# Mutating an antibody Fv against a bacterial DUF302 protein

The target is a bacterial DUF302 domain-containing protein, possibly one domain of it. The site is largely helical, with several acidic side chains and some adjoining loops.

Target sequence: MNYAYEEKSTQSFEDTLHTLKEAIADNAFGVLYEVNLKDKITSKGFDFDSNFTVLDVCNPKLAKDFLDKQIEVGYFLPCKVVVYEKDDSVYAGVLKPTILIDMVENHDLMGAAKEVEDILITAVKTAVKAD

Starting antibody Fv: VH: QVQLVQSGAEVKKPGASVKVSCKAFGYTFTSQGMHWVRQAPGQGLEWVGWIHPRLDETNYAQKFQGRVTMTRDTSISTAYMELSRLRSDDTAVYYCARGRQPRLNLAIWGQGTMVTVSS VL: DIQMTQSPSSVSASVGDRVTIACRASESIETFLNWYQQRPGKAPQLLIYAASKLQSGVPSRFSGSGSGTDFTLTINSLQPEDFATYYCQQYKELPFTFGGGTKLEIK

Computed backbone of the complex, before any changes:
Amino acid sequence: MNYAYEEKSTQSFEDTLHTLKEAIADNAFGVLYEVNLKDKITSKGFDFDSNFTVLDVCNPKLAKDFLDKQIEVGYFLPCKVVVYEKDDSVYAGVLKPTILIDMVENHDLMGAAKEVEDILITAVKTAVKAD
Amino acid sequence: QVQLVQSGAEVKKPGASVKVSCKAFGYTFTSQGMHWVRQAPGQGLEWVGWIHPRLDETNYAQKFQGRVTMTRDTSISTAYMELSRLRSDDTAVYYCARGRQPRLNLAIWGQGTMVTVSS
Amino acid sequence: DIQMTQSPSSVSASVGDRVTIACRASESIETFLNWYQQRPGKAPQLLIYAASKLQSGVPSRFSGSGSGTDFTLTINSLQPEDFATYYCQQYKELPFTFGGGTKLEIK
């Protein structure tokens, strides 16, 4: 898929989510918001059996750098990282900052977007392989 | 093998500054954040702050904000913690510590540096 | 800041005893809790991470449990080398914070 990087985890959903939060923090990003879509859907009385957690993650220094150059980048902030269940497997992934920045008419931001993307992909890769 | 080696003990007067070093061995220094934790004599553990050596980003406990500066020199794989305007209640053993990536479980600790602040 | 409250502050026990140590967080920390052992004059050593997972090389007589706000460390069949001070520590968010410690002494 061209909009996201994802990888299958060797751990349970709960353990994958736990290690992903550690990896994000170790790469100087904070979690600003967390929601499990299963919990939200079922709290409203609808059936939904697959865990899907969305994390909104931010490095404020990097976010400021983007916003200073083009304030409209804020439509795409904070960055989105996920952990979810599919077909008896667990996946972790990141919505690619480079795809989002490509939608903005400021090519000077693409290098910085790639750097953020590489950091978050590294966090996903190390988290899914944690023992 | 992963190892953290700290600078030697220091004796300082109130109002002075101290700079403690922590040299890392056996891993890529810039791949991990470095934490600083202190322990006053007979007391518990207290987190001072954290630095990410690659990004040169820091986070300090509020009580040290404005008095502590954490830096690093990546060419020699060394982290530093500087504490200014020392008071007698800053007398403590200062540790550097890190987790094993991606873990934040402080699995690896330096040997500690005793800083004594007395008149 | 998340406050960590540890109890008891000290305990006397004999070799072979079962000891439990409690740790309470001022708000939910999920399972982002570490346990450390510290012997006199030494740096702390990690025993348990993620509330219940044993660090490599730690004897199986150590176990941790809990989630949310209430956690316990259990030592089954206490050994002479276990006489030390034990600390819990949350790592859900910065600043990381420690419990006040529990000193385990030989009876």

Numbering is sequential along each chain. All structures and effects on binding are computed rather than measured.

## Heavy-chain P102->F

Q: Heavy-chain P102, in CDR-H3, rests against target A23 and T126. Does P102->F strengthen binding?

A: Yes, predicted binding strengthens, and the mutation is kept. F102 retains only T126, while heavy-chain R103 trades its salt bridge with target E22 for one with D131. Light-chain Y49 also hydrogen-bonds to D131. Removing proline's backbone constraint may let the loop settle more comfortably.

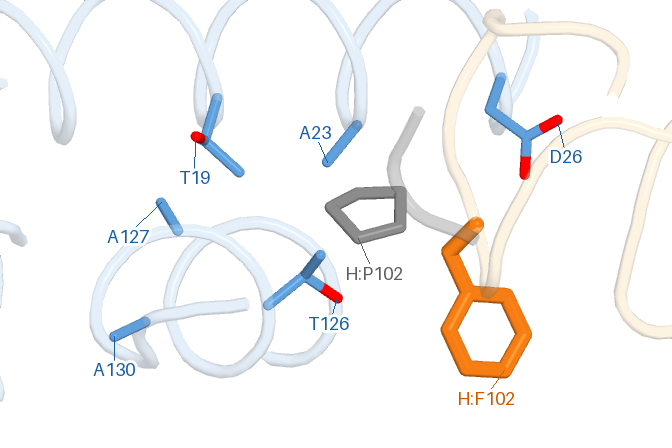
Heavy-chain P102->F, with the old side chain gray, the new one orange and target residues, including A23 and T126, blue. These views use one predicted model apiece and draw its polar contacts as dashes; only those that persist from model to model count as bonds in the text.

## Heavy-chain R103->Y

Q: Heavy-chain R103, in CDR-H3, touches target T19 and E22 and pairs with D131. How does R103->Y alter the interaction?

A: The predicted interaction is greatly diminished, so arginine stays. The variant cannot be placed reliably on the target. Losing a flexible, positive side chain among acidic neighbors is a plausible cause.

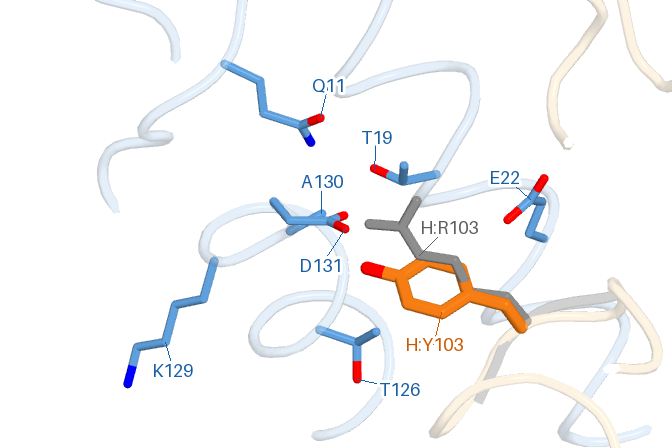
Heavy-chain R103->Y with target T19, E22 and D131.

## Heavy-chain L104->Y

Q: Heavy-chain L104, in CDR-H3, lies against target E22 and D26, and its backbone hydrogen-bonds to E22. Would L104->Y tighten or loosen the grip?

A: It is predicted to loosen it sharply, and leucine remains. No dependable bound structure emerges, so it is only an inference that the aromatic ring is too bulky here.

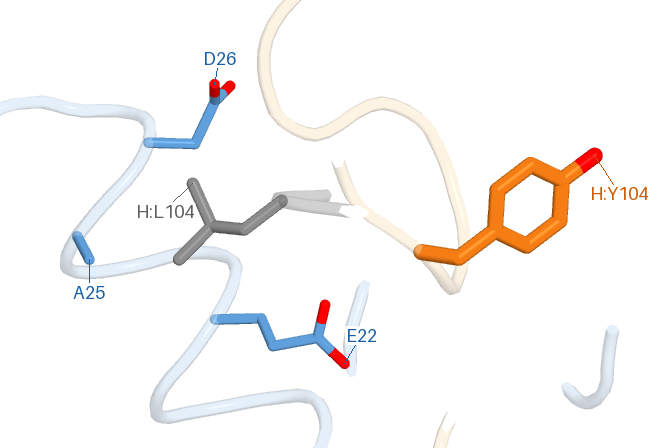
Heavy-chain L104->Y, laid onto the earlier design's pose, with target E22, A25 and D26.

## Heavy-chain F102->R

Q: Heavy-chain F102 leans on target T126. Does F102->R leave affinity intact?

A: Yes, predicted affinity is about the same, and the best design so far keeps phenylalanine. R102 touches target T122 instead. Heavy-chain R103 gains a hydrogen bond to the target's K129 backbone, while heavy-chain H52 loses one to the D26 backbone. These shifts may cancel, and the ring appears dispensable.

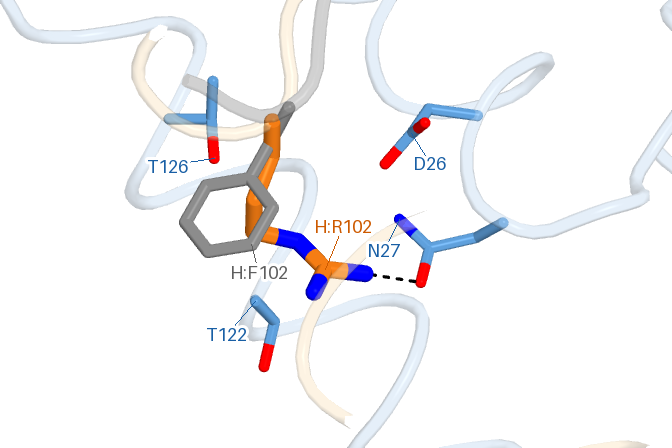
Heavy-chain F102->R with target T122 and T126.

## Heavy-chain R103->H

Q: Heavy-chain R103 contacts target T19 and E22 and forms a salt bridge with D131. Would R103->H compromise the hold?

A: Yes, the modelled hold weakens, and arginine is retained. Histidine keeps T19 and E22 and adds a hydrogen bond to E22, while light-chain Y91 gains one to target H18. However, both the salt bridge and light-chain Y49's bond to D131 disappear. Histidine probably lacks the necessary reach and charge.

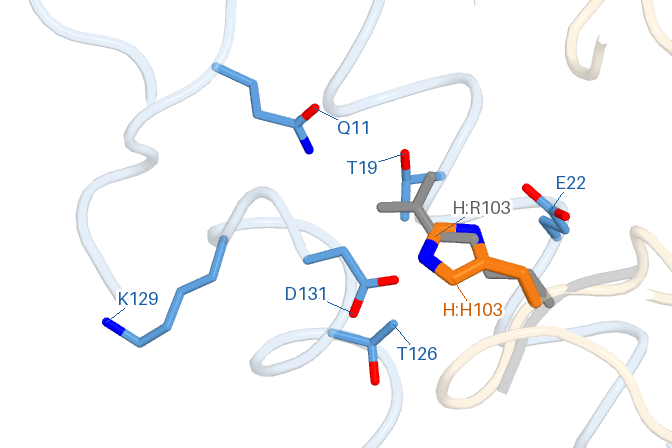
Heavy-chain R103->H with target T19, E22 and D131.

## Heavy-chain H52->Q

Q: Heavy-chain H52, in CDR-H2, hydrogen-bonds to the target's D26 backbone and touches N27. Does H52->Q strengthen binding?

A: Yes, computed binding improves, and Q52 joins F102 in the best design so far. Glutamine gives up the hydrogen bond but lies against target N27 and A28. Heavy-chain W50, R54 and E57 gain packing against target D26, I119 and A28, respectively. A flexible amide may let the whole loop sit closer.

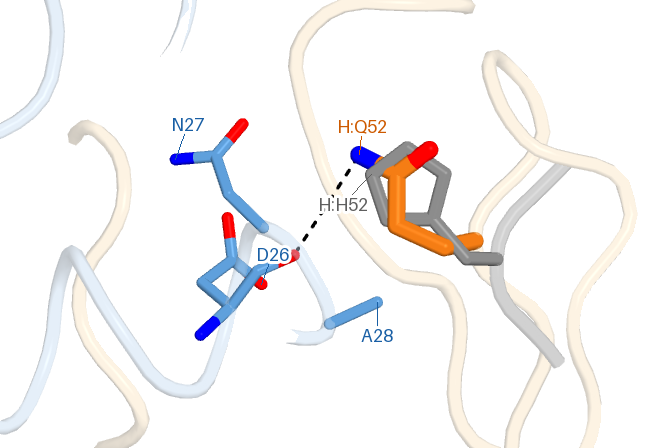
Heavy-chain H52->Q with target D26, N27 and A28.

## Heavy-chain L55->T

Q: Heavy-chain L55, in CDR-H2, only grazes target N27, A28, N59, E115 and I119. What does L55->T do to the interaction?

A: The predicted interaction is diminished, so leucine stays. Threonine merely brushes target K61, and heavy-chain Q52 loses its packing against N27 and A28. Despite its light contacts, leucine may help position its neighbors.

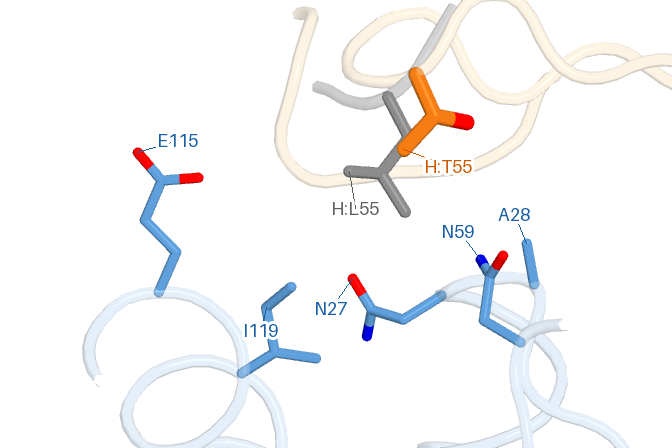
Heavy-chain L55->T with target N27, A28, N59, E115 and I119.

## Heavy-chain F102->G

Q: In the best design so far, heavy-chain F102 rests on target T122 and T126. Would F102->G tighten or loosen the grip?

A: It is predicted to tighten it greatly, and G102 is carried forward with Q52. Glycine only skims the target, but heavy-chain R103 gains packing against T126 and a hydrogen bond to the K129 backbone, without a salt bridge to E22. Compared with proline, phenylalanine or arginine, glycine probably gives the loop more room and freedom to place R103.

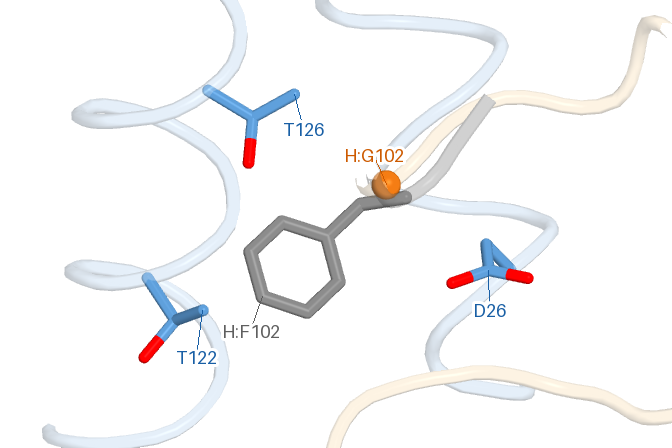
Heavy-chain F102->G with target D26, T122 and T126.

## Heavy-chain R54->I

Q: Heavy-chain R54, in CDR-H2, forms a salt bridge with target E115 and lies against I119. Does R54->I leave affinity intact?

A: No, predicted affinity drops, and the mutation is set aside. Isoleucine makes no lasting contact with the target. It cannot replace the charge pair and is probably too short to reach I119.

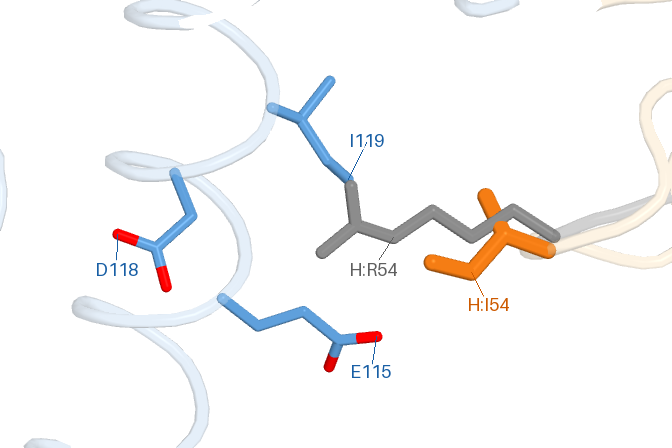
Heavy-chain R54->I with target E115, D118 and I119.

## Heavy-chain L104->R

Q: Heavy-chain L104 covers target E22 and D26, with a backbone hydrogen bond to E22. Would L104->R compromise the hold?

A: Yes, the modelled hold is far weaker, so leucine stays. Arginine keeps the backbone bond and D26 contact and hydrogen-bonds to the target's A25 backbone, but stops packing against E22. Heavy-chain N105 loses its bond to E22, while light-chain A50 loses packing, and Y91 a hydrogen bond, at target H18. The longer side chain may shift the interface, at a cost that new contacts with target D131 do not repay.

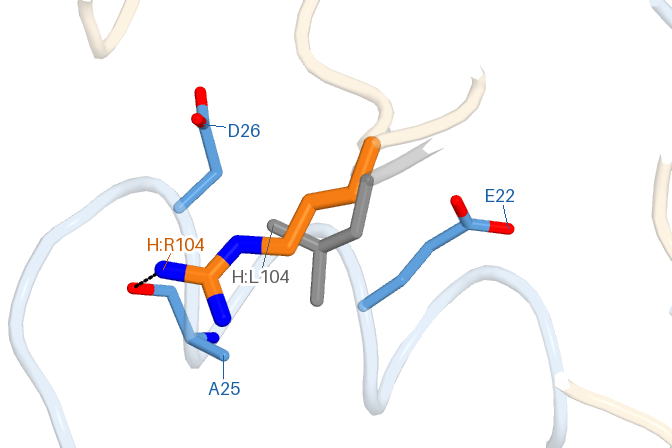
Heavy-chain L104->R with target E22, A25 and D26.

## Heavy-chain G33->R

Q: Heavy-chain G33, in CDR-H1, hydrogen-bonds through its backbone to target D26. Does G33->R strengthen binding?

A: No, predicted binding gets weaker, and glycine remains. Arginine preserves that bond, presses against D26 and bonds to the target's A25 backbone. Yet heavy-chain W50 loses its packing against D26 and A28, and heavy-chain R54 loses its bridge to E115. The added bulk probably displaces CDR-H2.

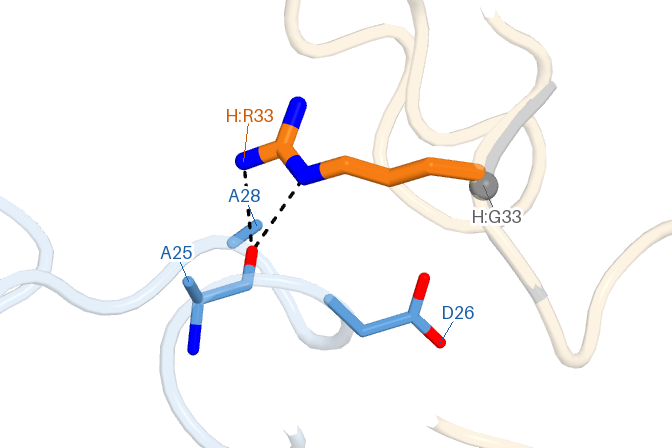
Heavy-chain G33->R with target A25, D26 and A28.

## Light-chain Y91->N

Q: Light-chain Y91, in CDR-L3, sits against target H18 and E22 and hydrogen-bonds to H18. How does Y91->N alter the interaction?

A: The computed interaction is diminished, so tyrosine is kept. Asparagine scarcely reaches E22. Other light-chain residues gain contacts, but heavy-chain R103 loses packing against E22 and heavy-chain N105 loses its bond there. The ring seems to support CDR-H3 as well as covering the target helix.

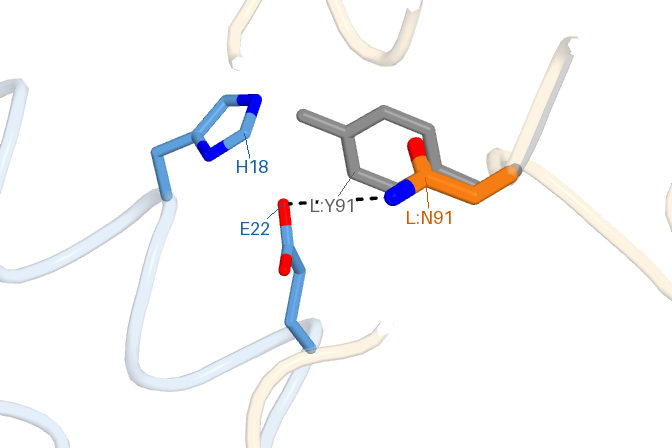
Light-chain Y91->N with target H18 and E22.

## Heavy-chain E57->D

Q: Heavy-chain E57, in CDR-H2, touches target A28 and hydrogen-bonds to N59. Would E57->D tighten or loosen the grip?

A: Neither, by the prediction, and glutamate stays. Aspartate preserves both contacts, and the backbone of heavy-chain L55 gains a bond to target K61. Either acid appears long enough here.

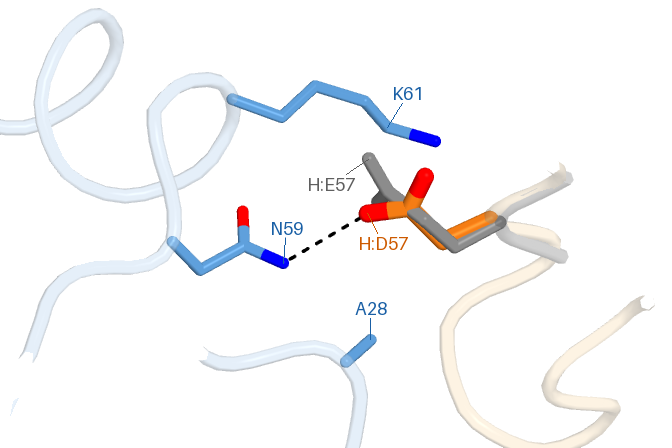
Heavy-chain E57->D with target A28, N59 and K61.

## Heavy-chain L104->Q

Q: Heavy-chain L104 nestles against target E22 and D26, its backbone bonded to E22. Does L104->Q leave affinity intact?

A: No, predicted affinity falls, and leucine is retained. Glutamine makes the same contacts, so these do not explain the loss. Burying a polar amide may be more costly than burying leucine.

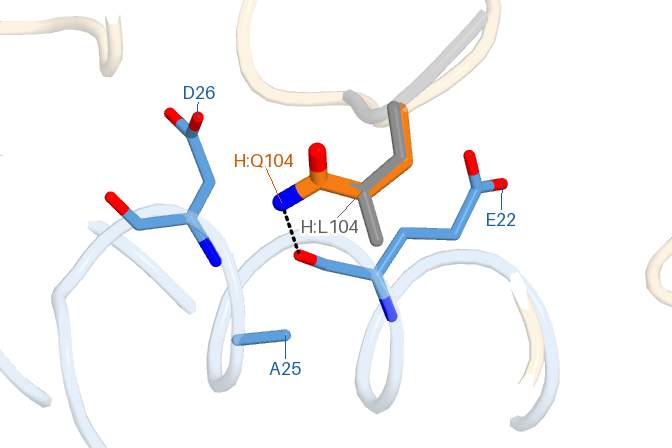
Heavy-chain L104->Q with target E22, A25 and D26.

## What this target wants from a binder

The best design overall carries heavy-chain H52->Q/P102->G and is predicted to bind far better than the start.

Final sequence: VH: QVQLVQSGAEVKKPGASVKVSCKAFGYTFTSQGMHWVRQAPGQGLEWVGWIQPRLDETNYAQKFQGRVTMTRDTSISTAYMELSRLRSDDTAVYYCARGRQGRLNLAIWGQGTMVTVSS VL: DIQMTQSPSSVSASVGDRVTIACRASESIETFLNWYQQRPGKAPQLLIYAASKLQSGVPSRFSGSGSGTDFTLTINSLQPEDFATYYCQQYKELPFTFGGGTKLEIK

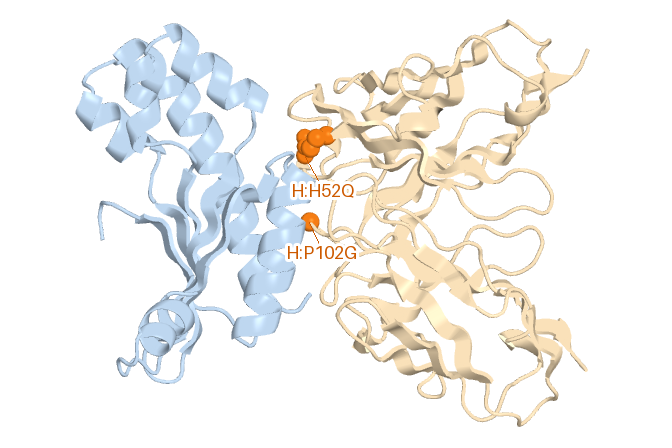
The final complex, with the target pale blue, the binder pale orange and heavy-chain H52->Q/P102->G as orange spheres.

In heavy-chain CDR-H3, the predictions favor tiny, flexible G102, long, positive R103 reaching across target T19, E22 and T126, and aliphatic L104 against E22 and D26. In the light chain, they favor aromatic Y91 over target H18 and E22.

Elsewhere in the heavy chain, they favor G33 beside target D26, an amide at 52 against N27 and A28, positive R54 opposite E115, and hydrophobic L55 near I119. Either acid serves at heavy-chain 57.

They disfavor proline or bulk at heavy-chain 102, the rings tried at 103, larger or polar replacements at 104, and the shorter side chains tried at heavy-chain 54 and 55 and light-chain 91. Although the site is acidic, arginine at heavy-chain 33 or 104 lowers predicted binding, apparently because it disturbs contacts that its neighbors already make.